# Minibinder mutations against the Hydrogenibacillus alkaline-shock protein

This site on the Hydrogenibacillus alkaline-shock protein posed a mixed chemical problem. A binder had to cover valines, leucines and a tryptophan while accommodating charged side chains and loop and strand backbone, whose polar groups are costly to bury without partners. All structures and outcomes here came from computational prediction, and real binding may differ.

Target sequence: MDTPDGVIRVAPEAIARLAGYAAGEVYGVVGFAPRGRIKDEVSERLGRRTYRRGIDVSVEDGGLRVTLYLVVRYGTKISEVAMNVQARIRHQLREALWVGEVRVDVFVEGVR

Starting binder sequence: MPTVDELADEVARLRQRVSVARSEVRAGGSSPELIRELERILRELEELARSIRRAQAAGGPDPANLAVQLFLAKGAAKVVRQLLARARSR

Structure prediction before any mutation:
Amino acid sequence: MDTPDGVIRVAPEAIARLAGYAAGEVYGVVGFAPRGRIKDEVSERLGRRTYRRGIDVSVEDGGLRVTLYLVVRYGTKISEVAMNVQARIRHQLREALWVGEVRVDVFVEGVR
Amino acid sequence: MPTVDELADEVARLRQRVSVARSEVRAGGSSPELIRELERILRELEELARSIRRAQAAGGPDPANLAVQLFLAKGAAKVVRQLLARARSR
Repeated sequence: MDTPDGVIRVAPEAIARLAGYAAGEVYGVVGFAPRGRIKDEVSERLGRRTYRRGIDVSVEDGGLRVTLYLVVRYGTKISEVAMNVQARIRHQLREALWVGEVRVDVFVEGVR
Repeated sequence: MPTVDELADEVARLRQRVSVARSEVRAGGSSPELIRELERILRELEELARSIRRAQAAGGPDPANLAVQLFLAKGAAKVVRQLLARARSR
């Protein structure tokens, strides 16, 4: 039986994009940095175009793991920003994907 | 021999059937027909999970997507088991 709206596929890129949207709603997040890369941060200033950059999705031990590499706003409390990002992403993914265990790792790669 | 895309489509179809059944359970539904539908969905999810595992073992393309699809299928099965427990307890 098909629904009136058809069928929606969820790929790892969609999960990363959802996590990026959720993180971007948190005050203090100004962009995403590539893992271990410095020279790509310039494009992350406009970050809304490449949420997948700086956001990894994998499945470990039967659970979803999302890893983010953030750039945070100068003058914010980095630990509070990171905790708010974790909470927001965990909530959004649990709601969207119907999953209980979502691990969210946040690394702050830069301040702007 | 299903492709990653065909497996992902099947996961999506079953998740939508779960969504419909979940709405019915949340509205108070517990009819024998609803319980039988939930049981059918669970069997199909378990068969789908086995198919995804076979595709992983075969070493096909896009292993990250296969892992995500297996994760989603198992999550949907967990939801169905919860819905069954709720509907049967009424």

The 90-residue binder faced the target with helices 1 and 3. Each variant was compared with the parent sequence, meaning the best design up to that point.

## p.Ala64Asn

The p.Ala64Asn variant scored above the parent sequence and replaced it. On helix 3, alanine had only grazed target Pro12, whereas asparagine hydrogen-bonded to target Tyr51 and the backbone of target Val57. The longer side chain probably helped by reaching a surface that alanine could not.

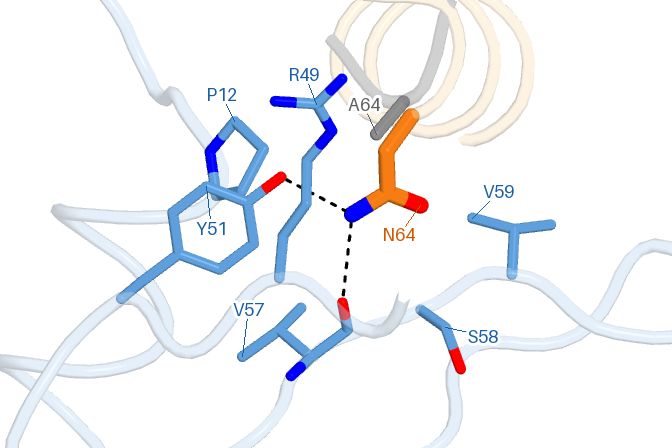
Close-up of p.Ala64Asn, with the old side chain in gray, the new one in orange and target residues, including Pro12, Tyr51 and Val57, in blue. In every panel, a dashed line is a polar contact in that particular model; the description keeps to bonds found in a majority of the models.

## p.Gly75Ala

The predicted effect of p.Gly75Ala was positive, and it was carried forward. Glycine had brushed target Trp98, while alanine also lightly touched target Leu97 and Val99. Binder Phe71 lost contact with target Val59. With such faint new contacts, alanine's greater helix propensity may have contributed by steadying helix 3.

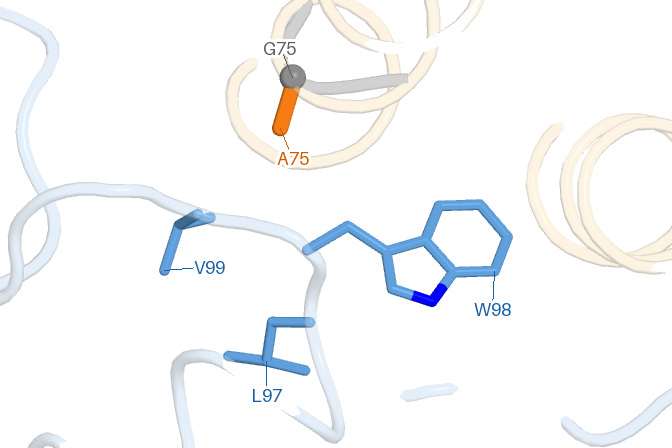
The p.Gly75Ala mutation beside target Leu97, Trp98 and Val99.

## p.Asn65Lys

With p.Asn65Lys, the binder scored below the parent sequence. Both side chains rested against target Pro12 from helix 3, and binder Phe71 regained target Val59, so the contacts did not explain the decline. Asparagine stayed.

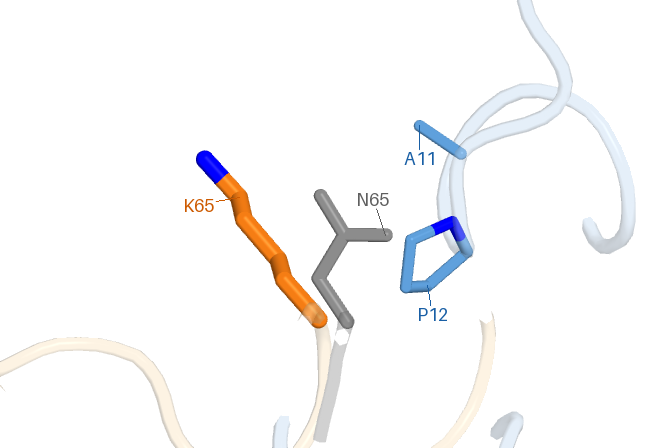
The p.Asn65Lys mutation near target Ala11 and Pro12.

## p.Arg15Trp

The p.Arg15Trp mutation had a strongly negative predicted effect and was discarded. Arginine on helix 1 had hydrogen-bonded to the backbone of target Ala96 and Leu97 while lying against Trp98. Tryptophan contacted target Leu97 and Trp98 but made neither bond. Binder Leu72 and Ala76 also lost target Leu97 and Trp98, respectively, although binder Val68 gained target Val59. Arginine likely suited the free carbonyls at the end of this target helix better than a bulky ring did.

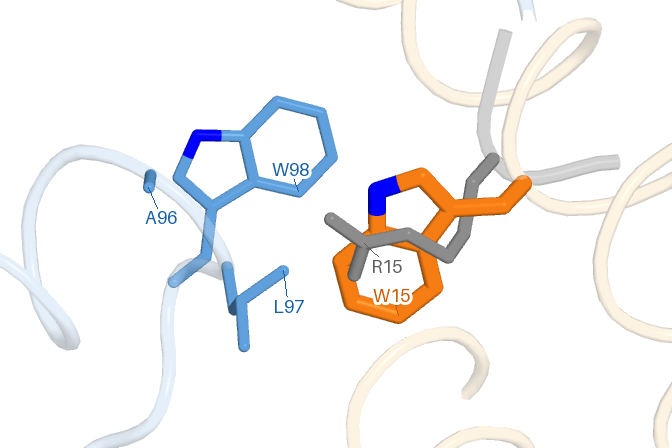
View of p.Arg15Trp with target Ala96, Leu97 and Trp98.

## p.Asn65Ile

The p.Asn65Ile variant scored below the parent sequence and was dropped. Isoleucine only skimmed target Pro12, against which asparagine had packed, though binder Phe71 recovered target Val59. A side chain branching so near the backbone may have fitted this spot poorly.

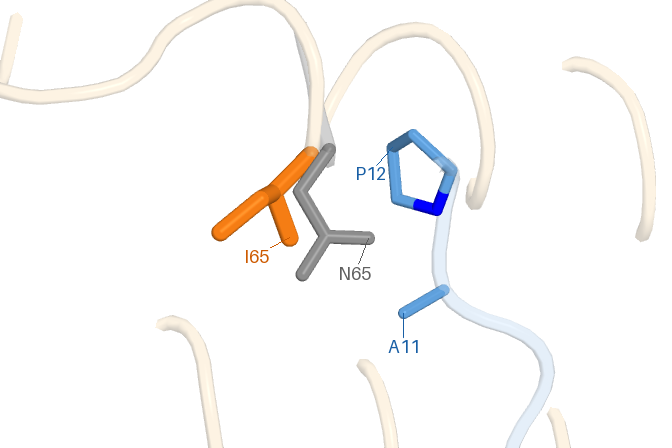
Target Ala11 and Pro12 alongside the binder's p.Asn65Ile mutation.

## p.Asn64Ile

For p.Asn64Ile, the predicted effect was roughly neutral, and asparagine was retained. Isoleucine gave up the hydrogen bond to the backbone of target Val57 and lay against target Arg48, Arg49 and Tyr51. Packing apparently compensated, suggesting that a medium-sized residue could engage this region in more than one way.

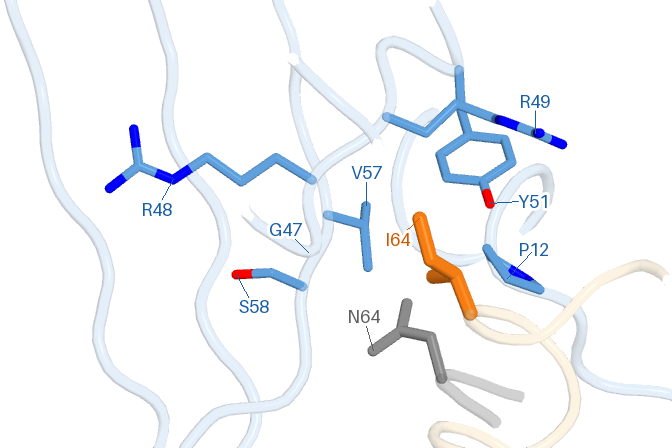
The p.Asn64Ile mutation among target Arg48, Arg49, Tyr51 and Val57.

## p.Val79Met

The p.Val79Met variant scored about level with the parent sequence and was not kept. Methionine on helix 3 settled against target Trp98, which valine had scarcely reached, and binder Arg15 added packing with target Leu97. The cost of ordering a flexible side chain may have offset the extra contact.

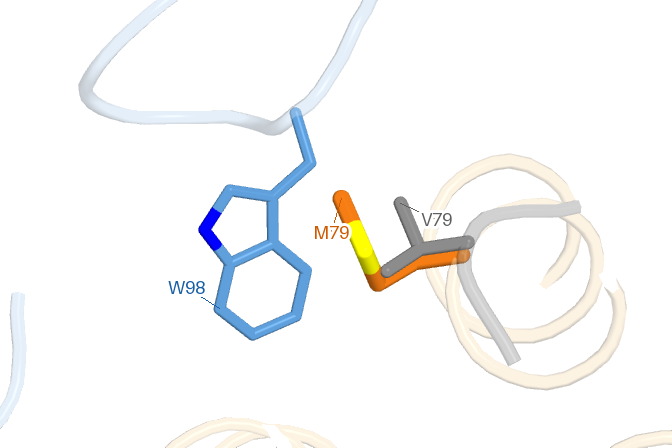
Close-up of p.Val79Met and target Trp98.

## p.Asp5Gln

Little predicted change followed p.Asp5Gln, so aspartate remained. On helix 1 it had packed against target Arg9 and formed a salt bridge with it, whereas glutamine made only glancing contact. The bridge seemed dispensable, perhaps because binder Asp9 also paired with that arginine.

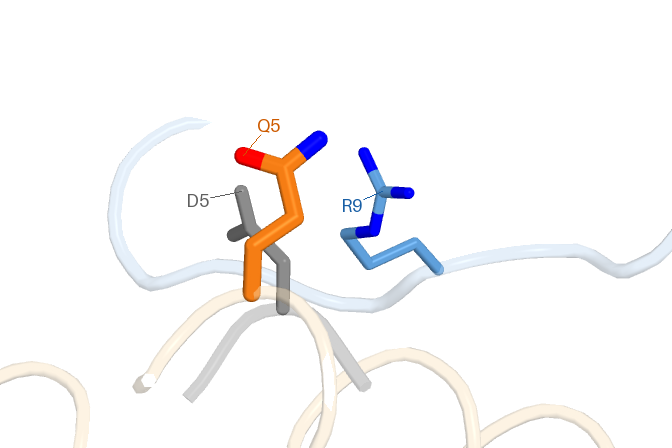
The p.Asp5Gln mutation next to target Arg9.

## p.Ala75Trp

The predicted effect of p.Ala75Trp was negative, and alanine was kept. In place of alanine's light contacts, tryptophan hydrogen-bonded to the backbone of target Trp98 and spread over target Val99, Gly100 and Glu101. However, binder Arg15 lost its bond to target Ala96, and binder Leu72 and Ala76 lost their packing against target Leu97 and Trp98. The large ring probably gained its contacts at its neighbors' expense.

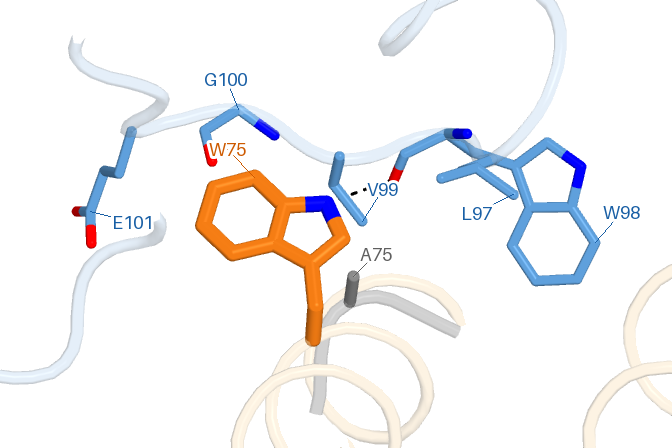
View of p.Ala75Trp with target residues Leu97 through Glu101.

## p.Phe71Leu

The binder carrying p.Phe71Leu scored above the parent sequence and took its place. Leucine on helix 3 preserved phenylalanine's contacts with target Gly63, Leu64 and Val99 and added Val59. Packing also appeared between binder Arg15 and target Leu97, binder Val68 and target Val59, and binder Ala75 and target Val99. The smaller aliphatic side chain plausibly let both helices sit more snugly on this hydrophobic patch.

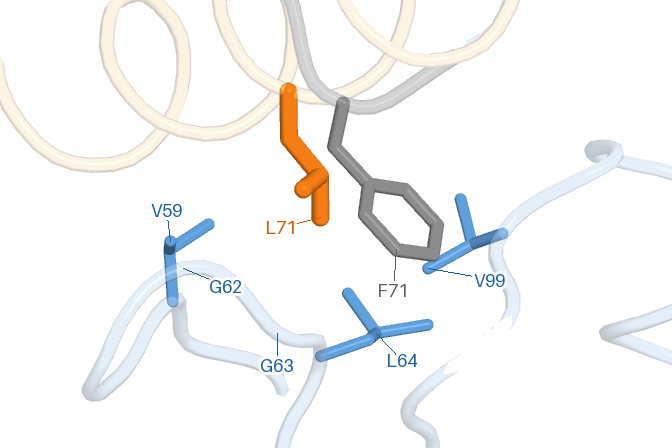
The p.Phe71Leu mutation amid target Val59, Gly63, Leu64 and Val99.

## p.Gln69Tyr

The p.Gln69Tyr mutation had a negative predicted effect and was set aside. Glutamine on helix 3 had hydrogen-bonded to the backbone of target Val10, while tyrosine leaned on target Ala11 instead. The exchange probably left a polar backbone group without its partner.

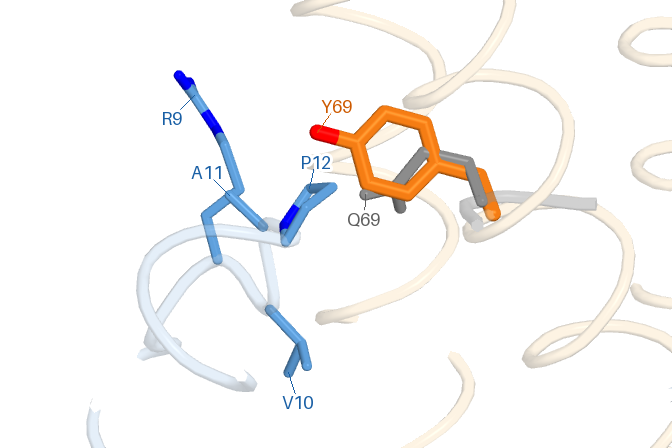
Close-up of p.Gln69Tyr with target Arg9, Val10, Ala11 and Pro12.

## p.Asn65Met

With p.Asn65Met, the design scored about the same as the parent sequence, which was retained. Methionine kept asparagine's contact with target Pro12 and added Ala11, while binder Arg13 picked up target Val7. Being uncharged and unbranched may explain why it was tolerated where lysine and isoleucine were not.

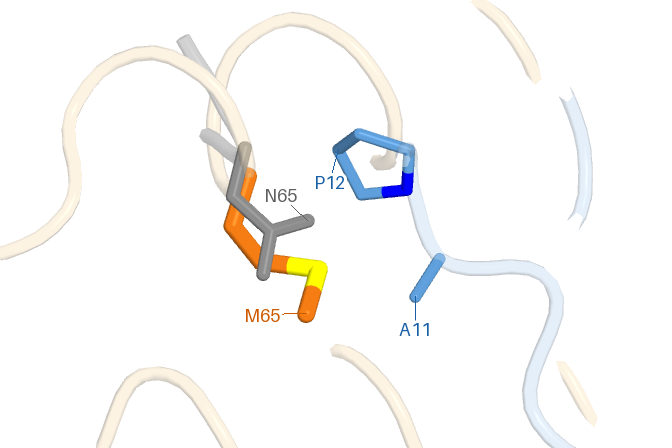
The p.Asn65Met mutation beside target Ala11 and Pro12.

## p.Ile52Val

The predicted effect of p.Ile52Val was negligible, and it was not adopted. Neither residue on helix 2 made lasting contact with the target, although binder Arg13 gained target Val7. The fold apparently tolerated the smaller side chain.

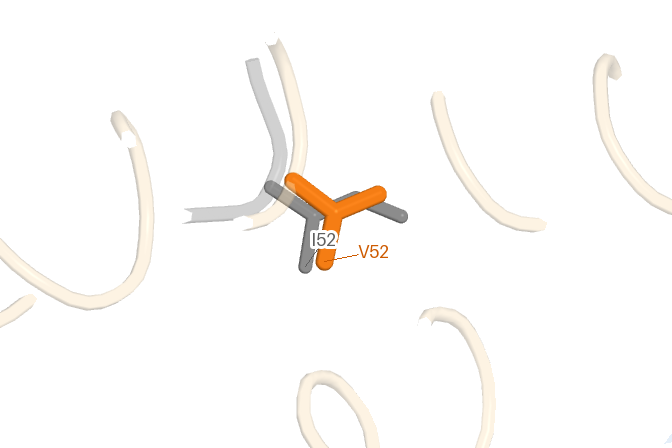
The p.Ile52Val mutation, with no target residue near enough to be drawn.

## p.Asn64Tyr

The p.Asn64Tyr variant scored far below the parent sequence and was rejected. Tyrosine lay against target Pro12 and Val57, forfeiting the hydrogen bonds to target Tyr51 and the Val57 backbone. Binder Val68 also switched from target Pro12 to Ile15. Because isoleucine had managed without those bonds, the ring's bulk was the likelier problem.

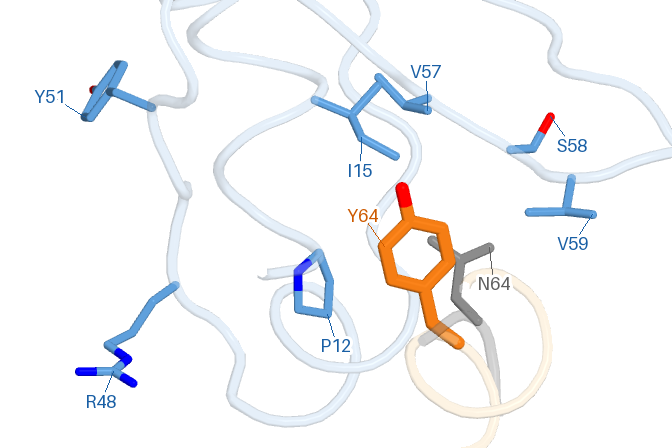
View of p.Asn64Tyr with target Pro12, Ile15, Tyr51 and Val57.

## p.Ser19His

The p.Ser19His mutation left the prediction essentially unchanged and was not carried forward. Serine on helix 1 had grazed target Asp2 and Trp98, and histidine grazed only Trp98. Binder Ala12 lost target Val7, and binder Asp5 lost its salt bridge to target Arg9, again suggesting that this bridge mattered little.

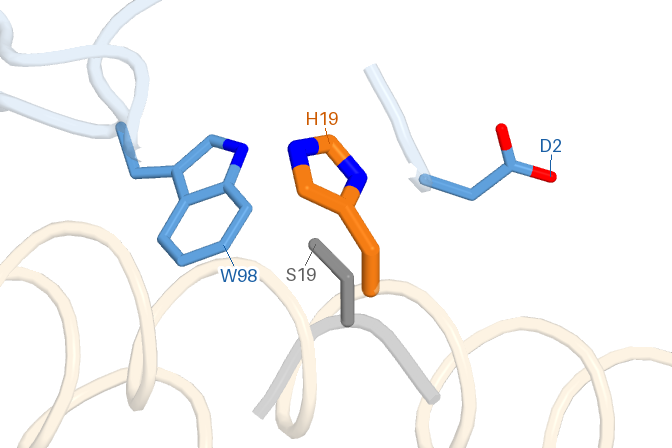
The p.Ser19His mutation near target Asp2 and Trp98.

## p.Glu39Arg

The p.Glu39Arg variant scored on a par with the parent sequence, so glutamate stayed. Neither side chain on helix 2 consistently met the target, which probably explained why reversing the charge made little difference.

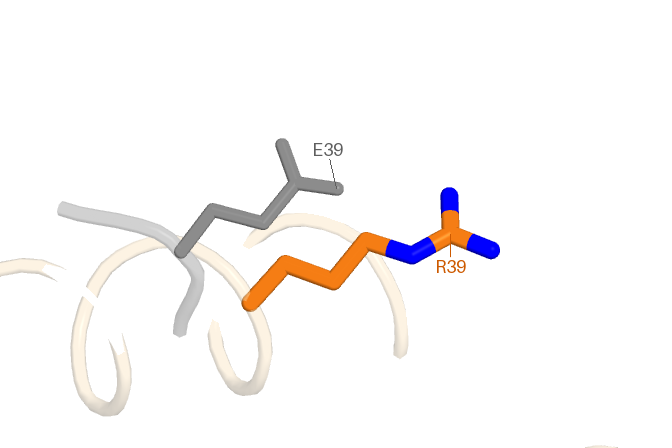
Close-up of p.Glu39Arg, too far from the target for any of its residues to appear.

## The resulting design

The best design combined p.Ala64Asn, p.Gly75Ala and p.Phe71Leu, all on helix 3. It scored far above the start, and its interface was predicted with confidence.

Final binder sequence: MPTVDELADEVARLRQRVSVARSEVRAGGSSPELIRELERILRELEELARSIRRAQAAGGPDPNNLAVQLLLAKAAAKVVRQLLARARSR

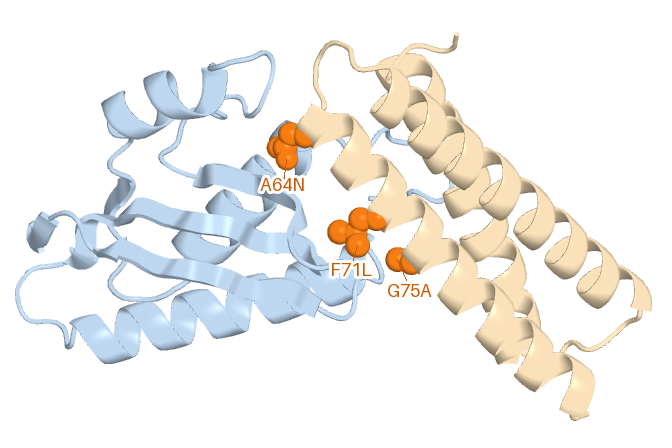
The whole final complex, with the target in pale blue, the binder in pale orange and side chains that differ from the start as orange spheres.

## What the predictions favored

The predictions favored a compact hydrophobic center flanked by hydrogen bonds to the target backbone. Binder Val68, Leu71 and Leu72 together covered target Val10, Pro12, Val59, Leu64, Leu97 and Val99. Leucine was preferred to phenylalanine at binder position 71, and alanine to both glycine and tryptophan at 75.

Around that center, the preferred backbone partners were binder Arg15 for target Ala96 and Leu97, and binder Gln69 for target Val10. Binder position 64 suited a medium-sized residue, either asparagine or isoleucine, while 65 accepted asparagine or methionine. The mutations tried at binder positions 5, 19, 39, 52 and 79 mattered little.

The choices to avoid, according to the predictions, were lysine or isoleucine at binder position 65 and large aromatic rings at 15, 64, 69 and 75, where each ring tried made new contacts but cost an existing hydrogen bond to the target backbone.